The surface this nanobody covers on its target, a DUF1902 domain-containing protein from the Burkholderia cepacia complex, is a patch of strands and loops bearing aromatic and sulfur-containing side chains. Charged residues border it, some from a neighbouring helix.

Target sequence: MGHDRASLVKVTIKREDGMLFAKSADLEGLFVCAATNEQLSKRLMQAIAKLASFTSGVEVRVDPVLEGGATASDRPIDKFIVHYAAA

Starting nanobody (VHH): QVQLVETGGGLVQPGGSLRLSCAASGFTFSKSLMGWARQVPGKGLEWVSYIDEDDDPWYQDSVKGRFTISRDNAKSTVYLQMNSLKPEDTAVYYCATMQLDPSTKEPKLSWGQGTQVTVSS

The predicted pose of the binder on its target:
């Protein structure tokens, strides 16, 4: 069996009527909404972990990609690293 | 067709309570995020609370501890219990749900007509 794997999940985020909507071409079926950037990041990490774990059959850990010292409150996080546990 | 009908608004004194109800039809209620937004004069639309299909709620900071969202899947109804009401809670409250448009695959918010809540002495 190989080494621990990681993959990048990029999300597309749009705002409509005060709500943020996120989906991803990298992870089929991912669809999340939230009212704030912080809530969106939290719900995205939970949903990515759930969906990636279900699809792969192993536990996963999800970390946000934080660029340029920005915080989730300033802008929505749109990139996540998924770490898959070894089988 | 999605339909959302709010009831339970009215006039109440500061410190009072109201319970809003939103009867839903035209979609699979038990698999949908349900929420409440309000239109406060001079401030635009703001989200107050929502609850997902796993009964996991979110509240904006100004209502935490005072408002409780809940859902009853058997009645396709979402509720907002509003306690310790303040004049700044005065607004039109709208029920909302999020759907993916089956033909375009784009997100779509569906809204009720709103119910007025007025908190005044």
């Amino acid at each position: 069996m190989g080494h621990d794997r990681a993959s990048l999940v990029k999300v597309t985020i749009k705002r409509e009527d005060g709500m943020l909507f996120a989906k991803s071409a990298d992870l089929e079926g991912l669809f999340v909404c939230a009212a704030t950037n912080e809530q969106l990041s939290k719900r995205l990490m939970q949903a990515i972990a759930k969906l990636a774990s279900f699809t792969s059959g192993v536990e996963v850990r999800v970390d946000p990609v934080l660029e340029g010292g920005a915080t989730a409150s300033d802008r929505p996080i749109d990139k996540f690293i998924v770490h898959y546990a070894a089988a | 067709q999605v339909q959302l009908v709010e009831t339970g608004g009215g006039l109440v004194q500061p410190g009072g309570s109201l319970r809003l109800s939103c009867a839903a039809s035209g979609f699979t209620f038990s698999k949908s995020l349900m929420g409440w937004a309000r239109q406060v004069p001079g401030k635009g639309l703001e989200w107050v609370s929502y609850i997902d299909e796993d009964d996991d709620p979110w509240y904006q900071d100004s209502v935490k501890g005072r408002f409780t969202i809940s859902r009853d899947n058997a009645k396709s109804t979402v509720y907002l219990q509003m306690n310790s009401l303040k004049p700044e809670d005065t607004a039109v409250y709208y029920c909302a749900t999020m759907q993916l448009d089956p033909s375009t695959k784009e997100p779509k918010l569906s809204w009720g007509q709103g119910t007025q809540v007025t908190v005044s002495s």

Numbering is sequential along each chain and follows no antibody scheme. Every structure and every shift in binding here is computed, not measured. Each variant is made by editing the template, meaning the best binder so far.

## Variant 1: Y50->I

Q: The binder's Y50, in CDR2, rests against target M19, A34 and A35 and hydrogen-bonds to Q39 and the A35 backbone. Would swapping the template for the Y50->I variant improve our hit?

A: No, a large setback is predicted. The variant has no reliable pose. Isoleucine is hydrophobic, but probably cannot replace the ring's reach or the hydroxyl's hydrogen bonds.

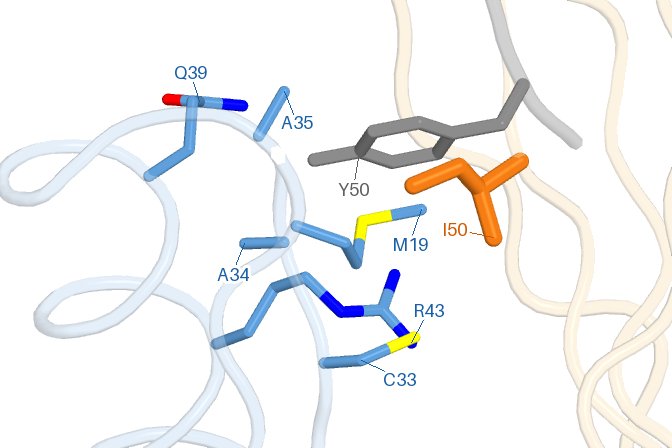
Y50->I is shown with the old side chain gray, the new one orange, and target residues including M19, A35 and Q39 blue. The close-ups each come from a single predicted structure, whose polar contacts are dashed; the discussion ignores those that don't recur across predictions.

## Variant 2: L100->D

Q: L100 in CDR3 lies against target F31. Is the L100->D variant predicted to bind less well than the template?

A: Yes, much weaker binding is predicted, and no convincing complex emerges. A likely reason is that a carboxylate gives up water beside a phenyl ring and gets little in return.

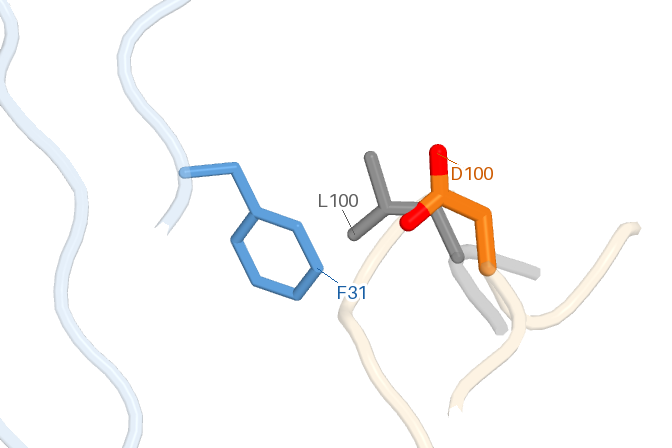
L100->D is laid onto the template's pose beside target F31.

## Variant 3: Y50->V

Q: Y50->V puts a small, branched side chain where tyrosine meets target M19, A34, A35 and Q39. Is this a gain-of-affinity edit?

A: No, predicted affinity falls sharply. The binder cannot be placed with confidence, but valine presumably leaves a gap, and its side chain cannot hydrogen-bond.

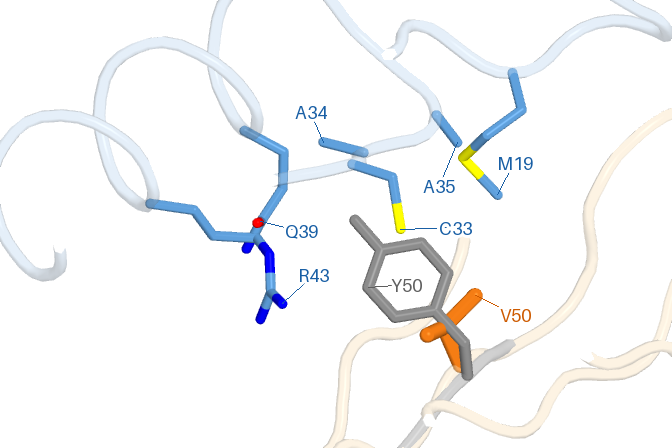
Y50->V is overlaid on the template's pose near target M19, A34 and A35.

## Variant 4: Y50->Q

Q: Y50->Q offers an amide in place of the tyrosine that bonds to target Q39 and the A35 backbone. Is this variant a weaker or stronger partner?

A: Far weaker, the prediction suggests, with no dependable pose. Hydrogen-bonding ability alone seems insufficient without a broad ring to cover target M19 and the alanines.

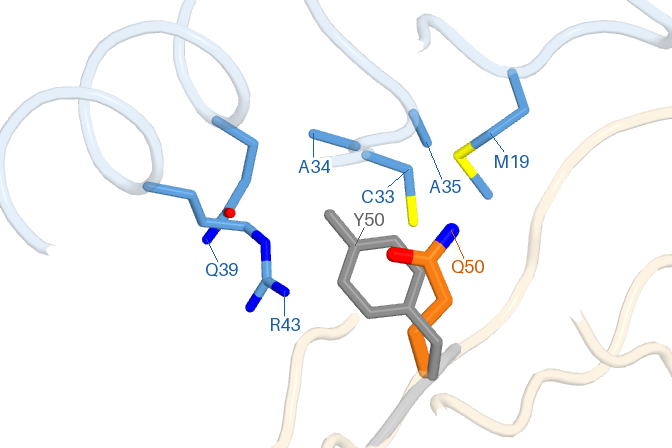
Y50->Q is set onto the template's pose near target M19, A35 and Q39.

## Variant 5: D52->W and E106->W

Q: D52 in CDR2 forms a salt bridge with target R43, and E106 in CDR3 forms one with target K23. Would adopting D52->W and E106->W improve the design?

A: No, the computed result is a setback, and the starting design remains the template. The variant's placement is uncertain. Lost charge pairing or added bulk could be responsible, at either position.

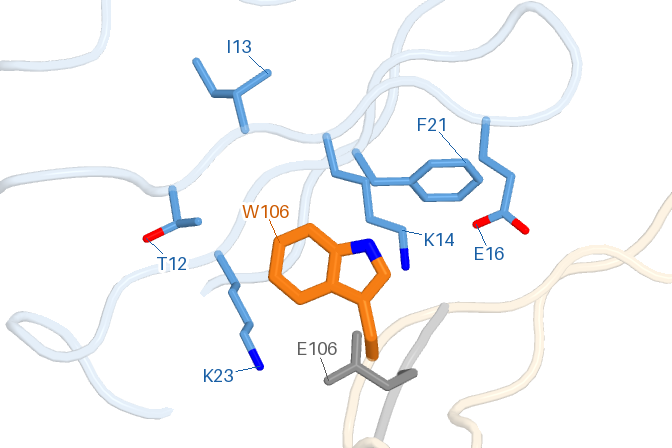
E106->W is shown with target residues including K14, F21 and K23.

## Variant 6: Q99->R and P107->F

Q: In CDR3, Q99 has no steady partner, while P107 touches target F21 and F31. Is weaker binding predicted with Q99->R and P107->F together?

A: No, much better binding is expected, and this variant becomes the template. F107 keeps target F21 and F31 and adds K14, A22 and K23, whereas R99 only grazes F31. Binder D56 gains a salt bridge and a backbone hydrogen bond with target R43, binder M98 trades target F31 for M19, and binder E106 loses its bridge to K23.

The contacts point to the phenyl ring, which can cover both aromatic neighbours and the hydrocarbon stems of lysines. Because the edits arrive together, however, neither can take sole credit.

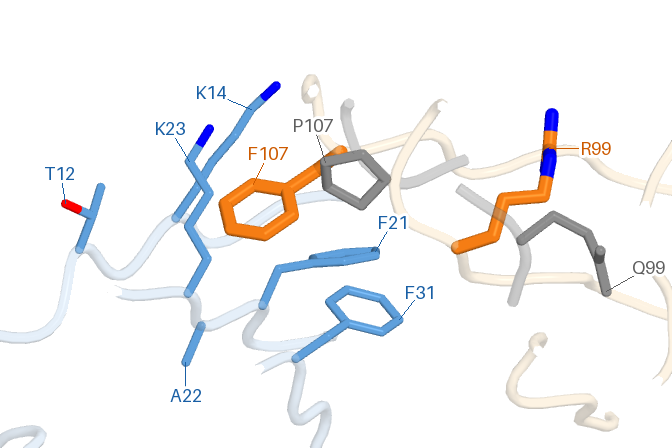
P107->F and Q99->R are shown with target K14, F21, A22, K23 and F31.

## Variant 7: D52->E

Q: The binder's D52 pairs with target R43, and D52->E keeps the charge while adding a methylene. Does this edit raise affinity?

A: No, it greatly reduces predicted affinity. E52 still bridges to R43, and binder K105 gains a salt bridge with target E28, but binder D56 loses its backbone hydrogen bond to R43. The longer acid may disturb the arrangement around that arginine, though the contacts do not explain so large a drop.

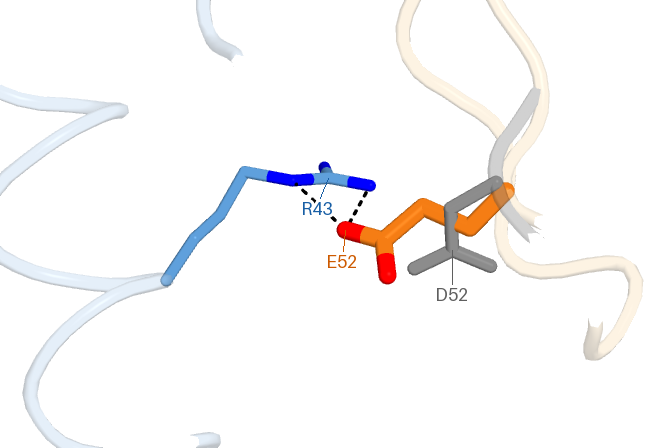
D52->E is shown beside target R43.

## Variant 8: F107->P and L109->M

Q: In CDR3, F107 spans target K14, F21, A22, K23 and F31, and L109 touches target E16, D17 and F21. Do F107->P and L109->M make a weaker or stronger partner?

A: Much weaker, as modelled. P107 reaches only F21 and F31, while M109 meets target D17, M19 and F21. Binder E106 gains salt bridges to target K14 and K23, and framework W111 loses a hydrogen bond to target D17. With R99 still present, the decline fits an important role for F107, although the methionine may contribute.

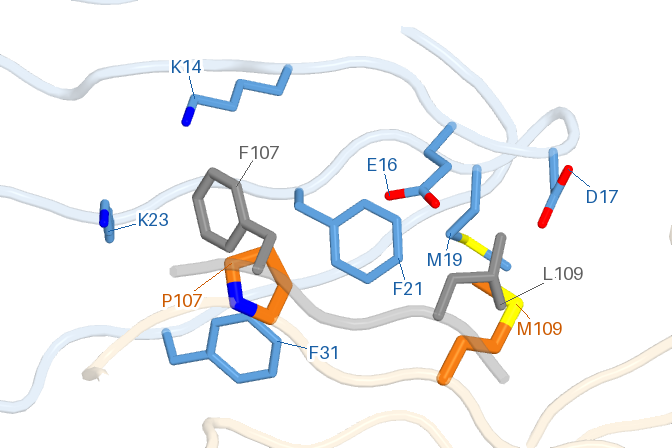
F107->P and L109->M are shown with target residues including D17, F21, K23 and F31.

## Variant 9: Y50->K

Q: In this template, Y50 contacts target M19, A34, A35 and R43 and bonds to the A35 backbone. Would switching to Y50->K give a better hit?

A: No, it is a major predicted setback, with no trustworthy pose. Lysine lacks the flat ring, and its charge may be unwelcome near target R43.

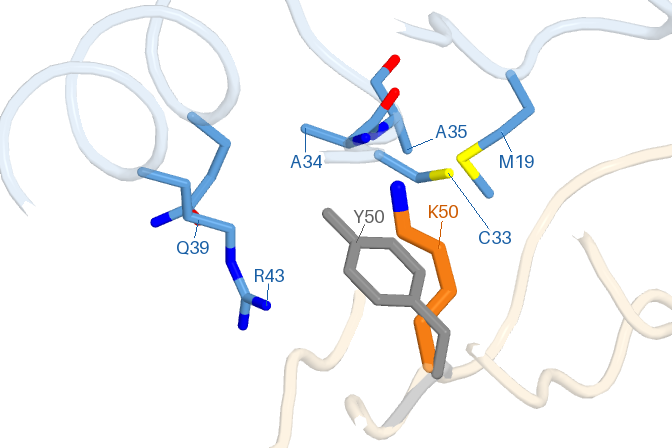
Y50->K is laid onto the template's pose near target M19, A35 and R43.

## Variant 10: Y50->E and R99->A

Q: Binder Y50 sits against target M19, A34, A35 and R43, while R99 brushes target F31. Is poorer binding expected with Y50->E and R99->A?

A: Yes, far poorer binding is expected, and the complex is left ill-defined. Glutamate could in principle pair with R43, but the earlier variants suggest that losing the ring is costly. The share owed to R99->A is unknown.

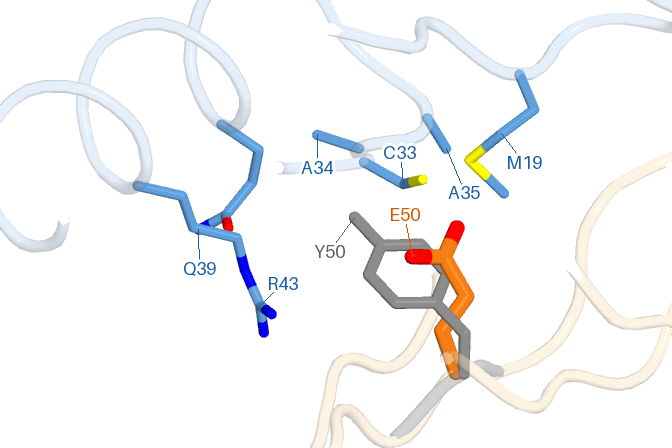
Y50->E is overlaid on the template's pose near target A35, Q39 and R43.

## Variant 11: L33->G and M98->A

Q: The binder's L33, in CDR1, touches the target's C33, and M98 in CDR3 lies against target M19, F21 and C33. Do L33->G and M98->A bring a gain in affinity?

A: No, computed affinity drops steeply, and no clear pose is found. Trimming both side chains probably hollows out the hydrophobic centre, and glycine may also loosen the backbone.

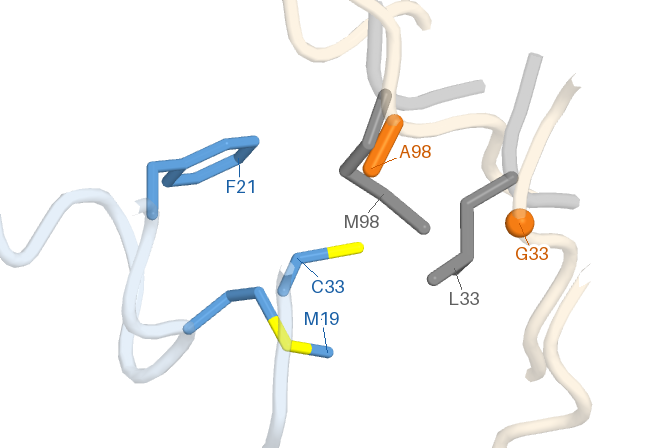
M98->A and L33->G are shown with target M19, F21 and C33.

## Variant 12: W58->Q and R99->I

Q: W58 in CDR2 covers target A35 and Q39, and binder R99 just reaches target F31. Is the variant with W58->Q and R99->I a weaker or stronger partner?

A: Far weaker, by prediction, and too uncertain in placement to read new contacts. Losing the broad indole is a plausible cause, but an effect of isoleucine on CDR3 cannot be excluded.

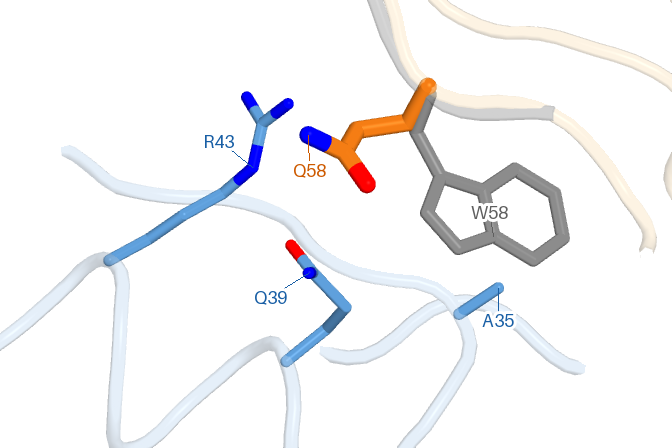
W58->Q is set onto the template's pose near target A35, Q39 and R43.

## Variant 13: L33->H

Q: The binder's L33 touches only the target's C33. Would replacing the template with the L33->H variant improve our hit?

A: Yes, an improvement is predicted, and H33 joins R99 and F107 in the template. Histidine keeps target C33 and adds F31 and V32, while binder K105 gains a salt bridge with target E28. The flat imidazole seems to fit along this stretch better than branched leucine.

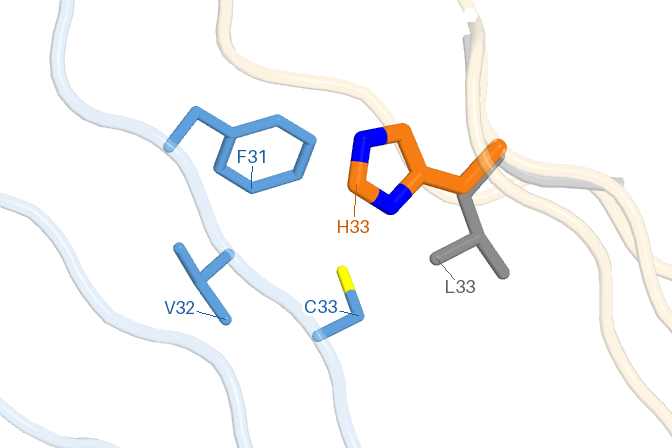
L33->H is shown with target F31, V32 and C33.

## Variant 14: L100->I

Q: Binder L100 now rests on target K23 and F31. Is the L100->I variant predicted to bind less well?

A: No, comparable binding is expected, and the template keeps leucine. I100 touches the same residues, though binder D56 loses its backbone hydrogen bond to target R43. Set beside the aspartate result, this suggests that hydrophobic character matters more here than branching.

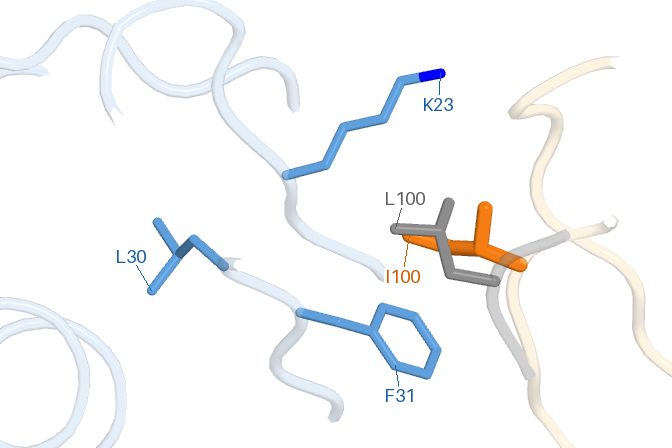
L100->I is shown with target K23, L30 and F31.

## Variant 15: Y50->F

Q: Binder Y50 now contacts target M19, C33, A34, A35 and R43 and bonds to the A35 backbone. Is Y50->F, which removes just the hydroxyl, a gain-of-affinity edit?

A: No, it lowers predicted affinity, so tyrosine stays. F50 retains M19, C33, A34 and A35 but loses the hydrogen bond and the R43 contact. Target R43 also loses its salt bridge with binder D52 and its backbone hydrogen bond with binder D56. The decline is milder than for the other replacements here, suggesting that the ring does much of the work and the hydroxyl adds to it.

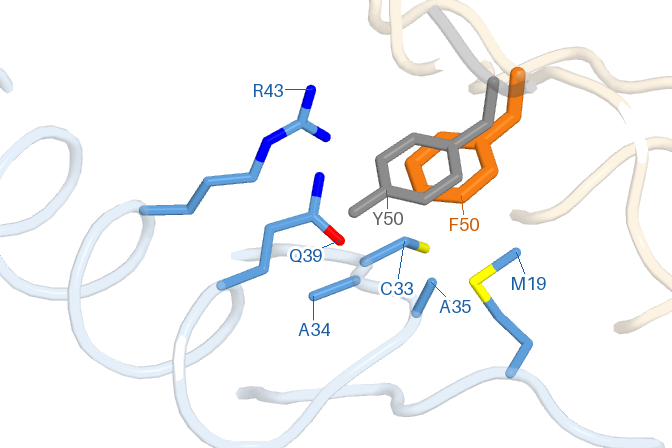
Y50->F is shown with target residues including M19, A35 and R43.

## Variant 16: D54->W and L109->F

Q: D54 in CDR2 forms a salt bridge with target K50, and binder L109 touches target E16, D17 and F21. Do D54->W and L109->F yield a weaker or stronger partner?

A: Much weaker, according to the prediction, so neither edit is kept. W54 touches target A47 instead of pairing with K50, while F109 keeps leucine's neighbours. The lost charge pair is a likely cause, though crowding by phenylalanine could also matter.

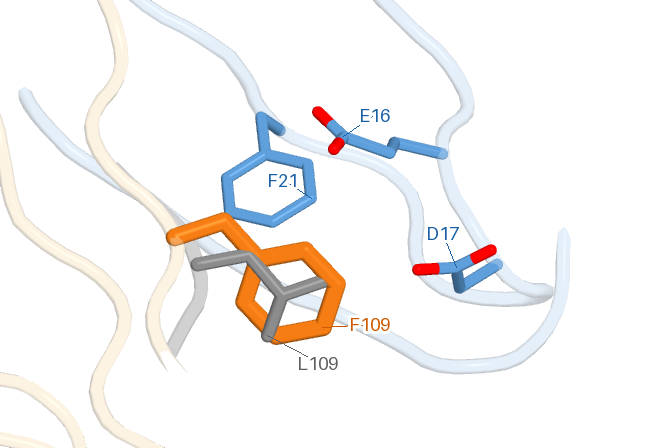
L109->F is shown with target E16, D17 and F21.

## What this target wants

The best design overall carries L33->H, Q99->R and P107->F, and is predicted to bind far better than the start.

Final sequence: QVQLVETGGGLVQPGGSLRLSCAASGFTFSKSHMGWARQVPGKGLEWVSYIDEDDDPWYQDSVKGRFTISRDNAKSTVYLQMNSLKPEDTAVYYCATMRLDPSTKEFKLSWGQGTQVTVSS

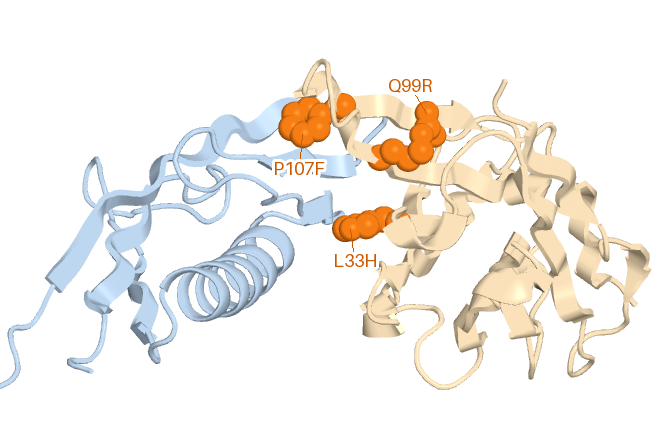
The whole final complex shows the target in pale blue, the binder in pale orange, and side chains that differ from the start as orange spheres.

The predictions favor broad coverage of target M19, F21 and the stretch from F31 to A35. The clearest preference is tyrosine at binder position 50, with its ring against the surface and a hydrogen bond to the A35 backbone. Histidine is preferred to leucine at 33, and either leucine or isoleucine serves at 100. Paired edits give less direct support to phenylalanine at 107, methionine at 98, tryptophan at 58 and leucine at 109, while R99's own contribution is unresolved. Framework W47 and W111 both contact target D17 but are untested.

Around this centre, the favored design matches charges: binder D52 and D56 with target R43, binder D54 with target K50, and binder K105 with target E28. The predictions argue against replacing the binder's Y50, putting aspartate at 100, or lengthening D52 even with its charge intact. With the caution due to paired edits, they also discourage shrinking the central side chains and trading the bordering acids for tryptophan.